# Engineering an antibody Fv against a J domain-containing protein

The target, a J domain-containing protein from Methylococcales: MNVRQKDLYKILGVIDSAEIVVIKAAYKALMMMYHPDRSDGNKEEAIKKAKELNEAYTILTDPDKRKKYDMDRSGTTFKSAEKSEEELRTKKELKKSLAEIKTLLKEFQQLVKTLSH

The starting antibody Fv: VH: QVQLVESGGGVVQPGRSLRLSCAASGFTFSSYIFHWVRQAPGKGLEWVALIIEAYQMIYYADSVKGRFTISRDNSKNTVYLQVNTLRAEDTALYYCARLYLPGFDPPDGEEGYWGQGTLVTVSS VL: QSVLTQPPSVSAAPGQMVTISCSGSSSYLVNQEFSWYQHLPGTAPKLLIYDNNKRPSGIPDRFSGSKSGTSVTLGITGLQTGDEADYYCGTWIHSRQAWVFGGGTKLTVL

This is the structural model for those sequences.
């Protein structure tokens, strides 16, 4: 996860296209799972986890904040991994495809030239 | 049976302090979320404070930040509200309550239990 | 001014139905879980509806809740004189770390 922006979807264990009802259900389930009184382990860890869940919930359940987060995540991803990688992947795939097409066109042109003579 | 009983209200002069108490019974106190809500004469309900001790989370309304302090004593099953530097506008009936708060399940009962209230009058 | 706006009063005759609205304009309200509280004179408030449309045990089905966008509505059918009370919507706003109530609606049963 890029330190510039937390992956809030991963924190809730949902995909980034998750419907709001799924986001809410995941939050409720995880808050119950990590309740400090139900933890056999470290209560401090459970409280830290609950804080992270609350942060994710706050952003992802507000449509304007979610939209901004998704836009920033795409921008941060492009600067650090995701949107830049997706756009670079798309541009890279397009360049590769164009290069392959150019190569095939050259080979075809050469073949036509050979067959003409 | 779940019960919330408030006490500690009274008539005080501006600038003075009171400690309100909310005795809770009939549920597991350490897991519960407690709110203080007040109603000034002729006014609507106003949320004041929230404590979720299990998560070490305490929140206050802007109108009382820095003057009021919410706390819990699990050995006495009691929630407190220390109300300091009282002003005329703090005159109200103060309720201890459990409001619906998604994600902090499970409550050990039906959400929406309220006490009877304790009256704080800040005389002028 | 409350974040949540309610009409100050509504009235209807016994046996009739009434709706009480509660609305805000901020985007963070779109996905919030709202509650409705009944405050009868001289008593403690009582939870009628939680999670927008769910009734606690003991609340008759003539009380209903619904939500559209940033607005919620409490519906009461078969009005009884005992329904005469103040009604408040409320929700926890995670981003503000605060509970907010609407301004309240006084229901008169005439």

Residues are numbered sequentially along each chain. All structures and changes in binding are computed, not measured.

The site on the target is mostly helical. It includes a largely nonpolar patch (M31, H35, P36 and A50), an aromatic and basic stretch (K24, Y27 and K28), and an acidic edge (D62 and D64). In the starting design, heavy-chain Y55 in CDR-H2 lies on the patch and hydrogen-bonds to the backbone of target M31, while heavy-chain F104 in CDR-H3 rests against the same methionine. CDR-L1 covers the acidic edge, and light-chain E33 forms a salt bridge with target K24. This design is the first running best.

(1) If heavy-chain S31L/Y55K/G103R is introduced, the antibody is predicted to bind far worse. Heavy-chain S31 and G103 only graze the target, whereas Y55 is extensively engaged. The variant has no reliable pose, but trading that ring for a flexible, charged lysine plausibly suits the patch poorly. The arginine may also be repelled by target K28. The starting design is kept.

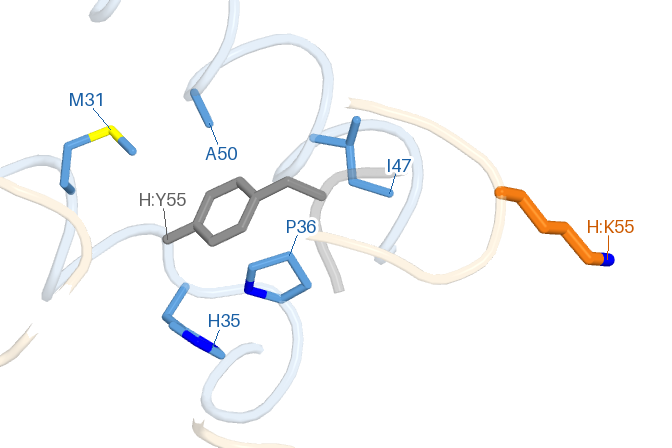
Heavy-chain Y55K laid onto the earlier pose, with the old side chain gray, the new one orange, and target residues including M31, H35 and P36 blue. Each close-up shows one of several predicted models, with close polar atoms joined by dashes; the text counts only contacts that most of the models share.

(2) In the model, heavy-chain A54Y/G103F/P107I renders the antibody stickier toward the target. Two small residues that scarcely reached the surface become rings: Y54 in CDR-H2 lies against target P36, and F103 in CDR-H3 against target Y27. Heavy-chain I107 only brushes target V112. Elsewhere, heavy-chain M57 gains packing with target K51, while light-chain S27 loses its packing with target D64. The rings probably fill unused space, though their contributions cannot be separated. This variant becomes the running best.

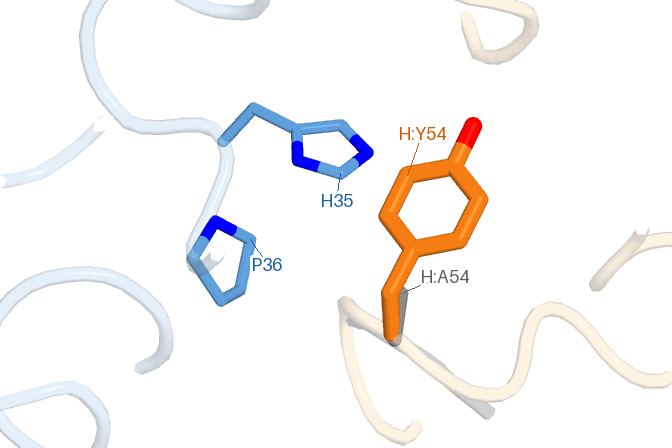
Heavy-chain A54Y beside target H35 and P36, with the old binder laid onto the new pose.

(3) For heavy-chain Y32F/F103G with light-chain E33Y, the predicted consequence is a large loss in complex formation. Glycine removes the ring that met target Y27, and a neutral tyrosine cannot keep the salt bridge to target K24. Heavy-chain Y32 had only marginal contact with target H35 and D37. The lost ring and charge are thus the likelier causes, although no dependable pose emerges. The running best stands.

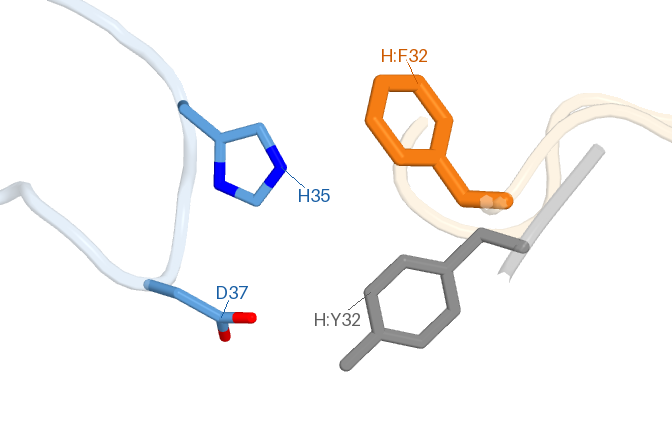
Heavy-chain Y32F laid onto the earlier pose near target H35 and D37.

(4) If the antibody takes on heavy-chain Y59F and light-chain S27A, its engagement is expected to be severely impaired. Each replacement removes just a hydroxyl. The serine, in CDR-L1, hydrogen-bonds to target D64, while the tyrosine, in CDR-H2, only skims target N54. Losing the hydrogen bond is a reasonable explanation, but the variant cannot be placed with confidence. Neither replacement is kept.

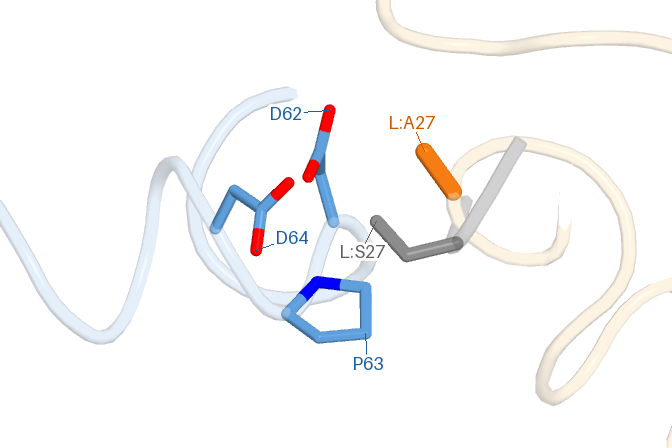
Light-chain S27A laid onto the earlier pose near target D62, P63 and D64.

(5) If heavy-chain Y54P/F103Y is made, the antibody is predicted to bind better. Heavy-chain position 54 moves its contact from target P36 to H35, and Y103 keeps target Y27 while also reaching K28. Proline may steady CDR-H2, and tyrosine's polar tip may suit a surface flanked by lysines. Both replacements enter the running best.

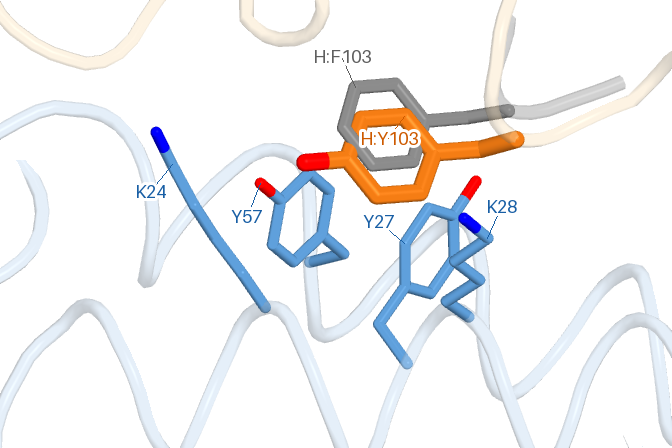
Heavy-chain F103Y among target K24, Y27, K28 and Y57.

(6) Heavy-chain Y55F with light-chain V30E renders the modelled antibody far less sticky. Phenylalanine cannot make the hydrogen bond to the backbone of target M31. Glutamate replaces a nonpolar contact on target P63 with a negative charge near D62 and D64. Either could be costly, and no trustworthy pose is available to decide. The variant is set aside.

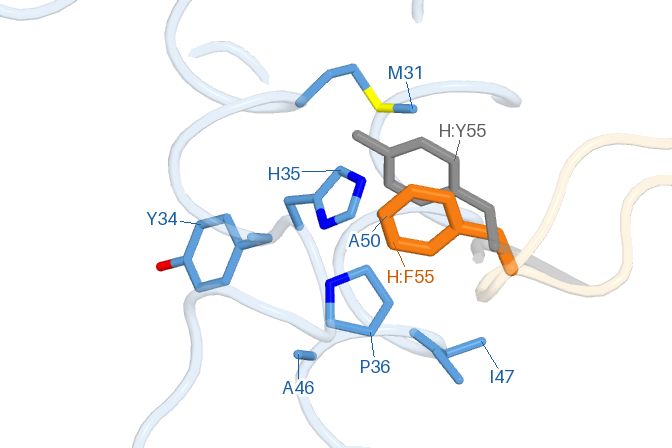
Heavy-chain Y55F laid onto the earlier pose near target M31, H35, P36 and A50.

(7) The computed consequence of heavy-chain Y55F/Y103F is a large loss in complex formation. F55 still covers the nonpolar patch but lacks the bond to target M31, and F103 makes only faint contact with target Y27 and K28. New contacts, including a salt bridge from heavy-chain D105 to target K28, do not compensate. Since only two hydroxyls are removed, at least one appears to matter. Both tyrosines stay.

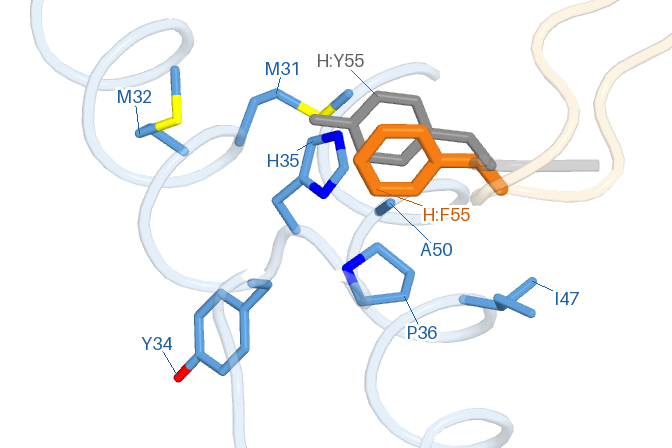
Heavy-chain Y55F with target M31, H35, P36 and A50.

(8) With heavy-chain F29Y/Y103V and light-chain Y28D, engagement is expected to be impaired. Valine keeps contact with target Y27 but not K28, and heavy-chain Y29 merely grazes target H35. Light-chain D28 sits against target D62 as the tyrosine did, now bringing like charges together. Shorter reach and repulsion could both contribute. The running best is unchanged.

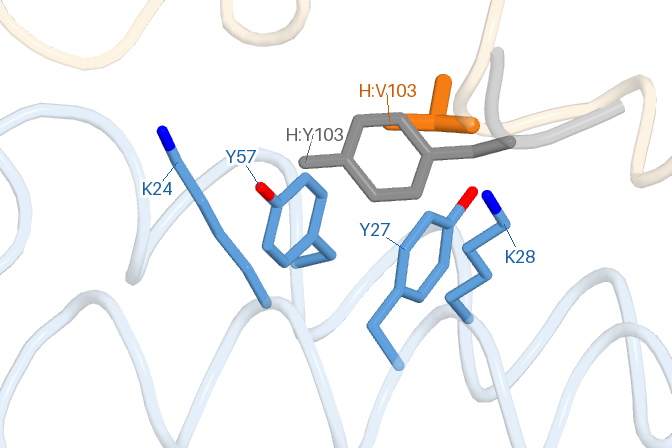
Heavy-chain Y103V among target K24, Y27, K28 and Y57.

(9) If heavy-chain F104I and light-chain Y28S are made, predicted binding is far worse. Heavy-chain position 104 leaves target M31 for K28, the small serine loses the tyrosine's contact with target D62, and the whole pose shifts. One or both rings may help hold the antibody in register, and both are retained.

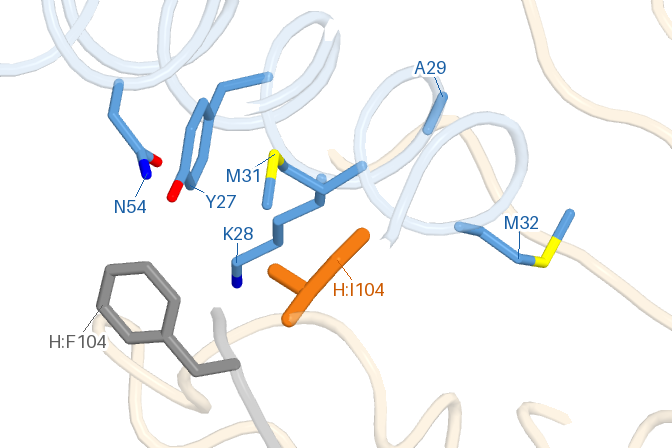
Heavy-chain F104I near target K28, M31, M32 and N54.

(10) Heavy-chain Y55P/Y59M with light-chain S95R is predicted to render the antibody much less sticky. Proline offers neither the aromatic ring nor the hydroxyl of Y55. In the running best, S95 in CDR-L3 hydrogen-bonds to target D62 and, through its backbone, to target K65, a close fit that arginine may disrupt. Without a credible pose, these remain inferences. Nothing is carried forward.

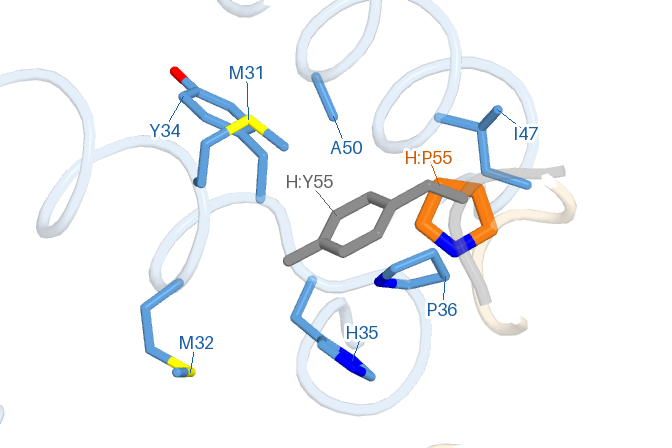
Heavy-chain Y55P laid onto the earlier pose near target M31, H35, P36 and A50.

(11) For heavy-chain I107T with light-chain S27D, the prediction is a large loss in complex formation. I107 has no lasting target contact, so suspicion falls on the aspartate, which puts a negative charge where serine bonded to target D64. The variant's pose is uncertain, however, and an effect of threonine on CDR-H3 cannot be excluded. The running best stands.

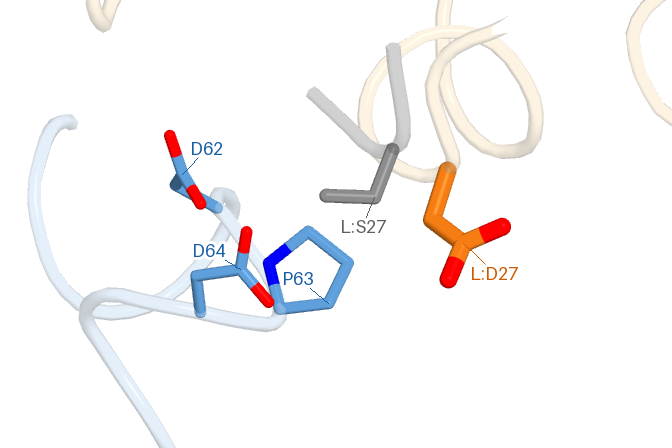
Light-chain S27D beside target D62, P63 and D64.

(12) If the antibody takes on heavy-chain P54E/Y55K, its modelled engagement is greatly impaired. The old residues lie against target H35 and the surrounding patch, and the variant finds no convincing pose. Burying charged side chains there would probably cost their hydration with little in return. The variant is dropped.

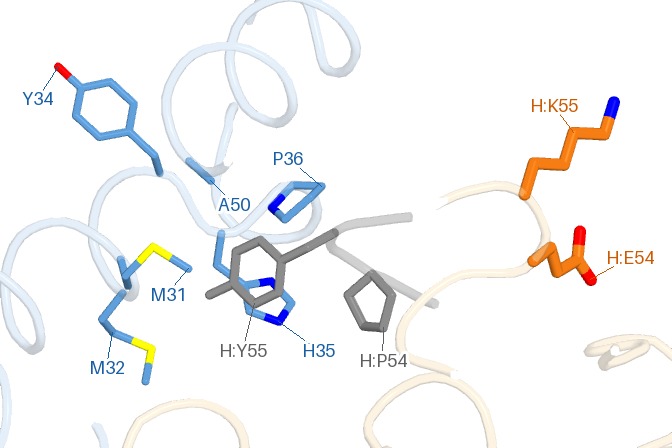
Heavy-chain P54E/Y55K laid onto the earlier pose near target M31, H35 and P36.

(13) If heavy-chain Y103V/D108W is made, the antibody is expected to bind worse. Valine now touches target K28 but not Y27, and neither residue at heavy-chain position 108 makes a stable contact. Together with variant 8, this suggests that valine is too short to span both target residues as tyrosine does. The running best is retained.

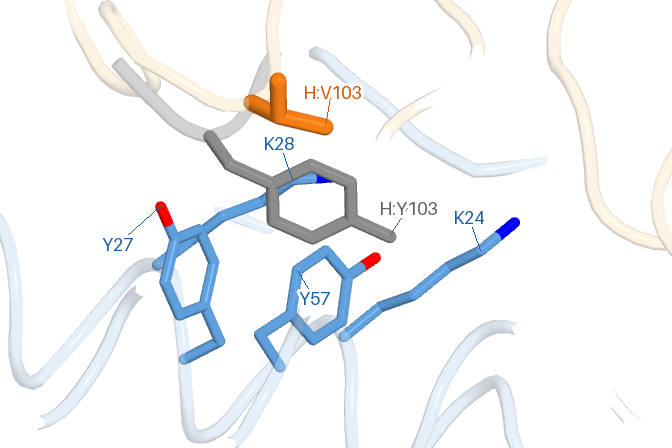
Heavy-chain Y103V near target K24, Y27, K28 and Y57.

(14) Light-chain N31E/S95Y renders the antibody less sticky in the model. E31 touches target V21 but gives up asparagine's packing with target I20 and its hydrogen bonds to target K24 and T61. Y95 lies along target T58, T61 and D62 without serine's hydrogen bonds, and light-chain S27 loses its bond to target D64. New packing apparently does not repay the lost polar network, and the variant is not adopted.

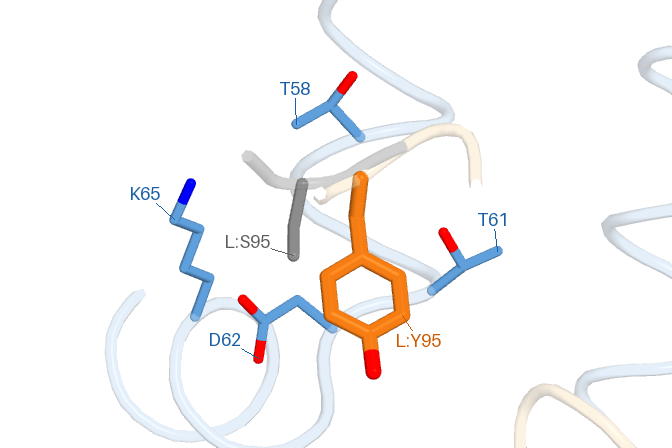
Light-chain S95Y with target T58, T61, D62 and K65.

(15) The predicted consequence of light-chain Q32E/E33D is a gain in complex formation. In CDR-L1, position 32 still only brushes target T61, and the shorter D33 keeps the salt bridge to target K24. Heavy-chain F104 adds a contact with target N54, but these small differences do not clearly explain the gain. This variant becomes the running best.

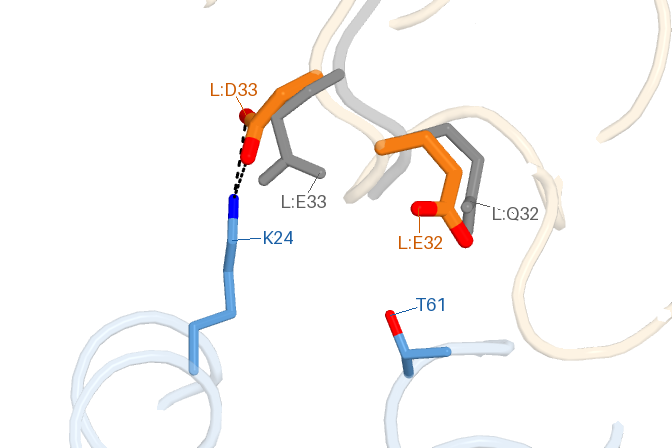
Light-chain Q32E/E33D beside target K24 and T61.

(16) With heavy-chain P54E/Y59N, engagement is expected to be strongly impaired. E54 lies against target H35 and P36, while N59 loses tyrosine's slight contact with target N54. Heavy-chain Y55, though unchanged, loses its hydrogen bond to target M31 and its packing with target H35, and heavy-chain Q56 loses a backbone bond to target K51. The cost may therefore come from disturbing neighbours in CDR-H2. The variant is set aside.

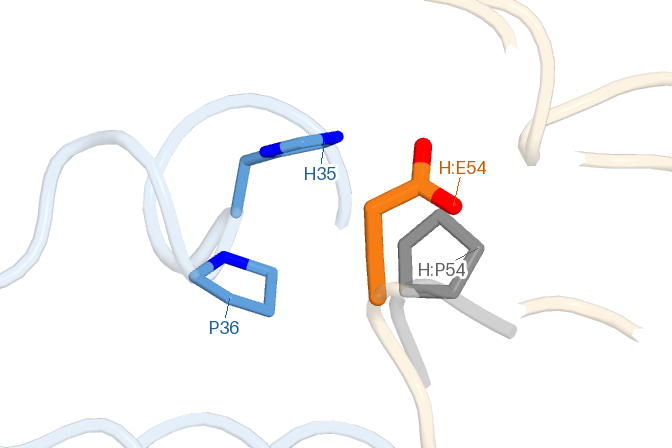
Heavy-chain P54E beside target H35 and P36.

The best design overall is variant 15, which is predicted to bind far better than the start. Relative to that design, it carries heavy-chain A54P/G103Y/P107I and light-chain Q32E/E33D.

Its sequence: VH: QVQLVESGGGVVQPGRSLRLSCAASGFTFSSYIFHWVRQAPGKGLEWVALIIEPYQMIYYADSVKGRFTISRDNSKNTVYLQVNTLRAEDTALYYCARLYLPYFDPIDGEEGYWGQGTLVTVSS VL: QSVLTQPPSVSAAPGQMVTISCSGSSSYLVNEDFSWYQHLPGTAPKLLIYDNNKRPSGIPDRFSGSKSGTSVTLGITGLQTGDEADYYCGTWIHSRQAWVFGGGTKLTVL

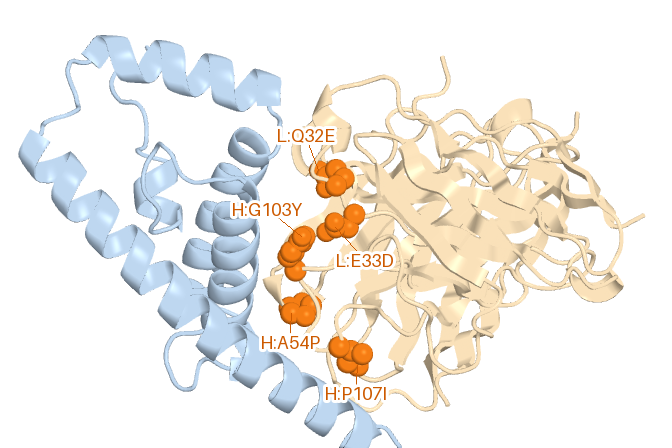
The final complex, with the target pale blue, the antibody pale orange, and side chains that differ from the start as orange spheres.

Because every variant combines replacements, the preferences at single positions are inferred. On the heavy chain, the predictions favor tyrosine at 55, with its ring on the nonpolar patch and its hydroxyl on the backbone of target M31, next to an uncharged residue such as proline at 54. They also favor tyrosine at 103, spanning target K24, Y27 and K28, and phenylalanine at 104 against target M31. On the light chain, they favor an acid at 33 for target K24 (best as D33 alongside E32), Y28 and V30 for packing, and the small hydrogen-bonding residues S27, N31 and S95 around the acidic edge. They disfavor charges on the nonpolar patch, acids facing target D62 and D64, smaller substitutes for the contacting aromatic rings, and the loss of hydroxyls that bond to the target.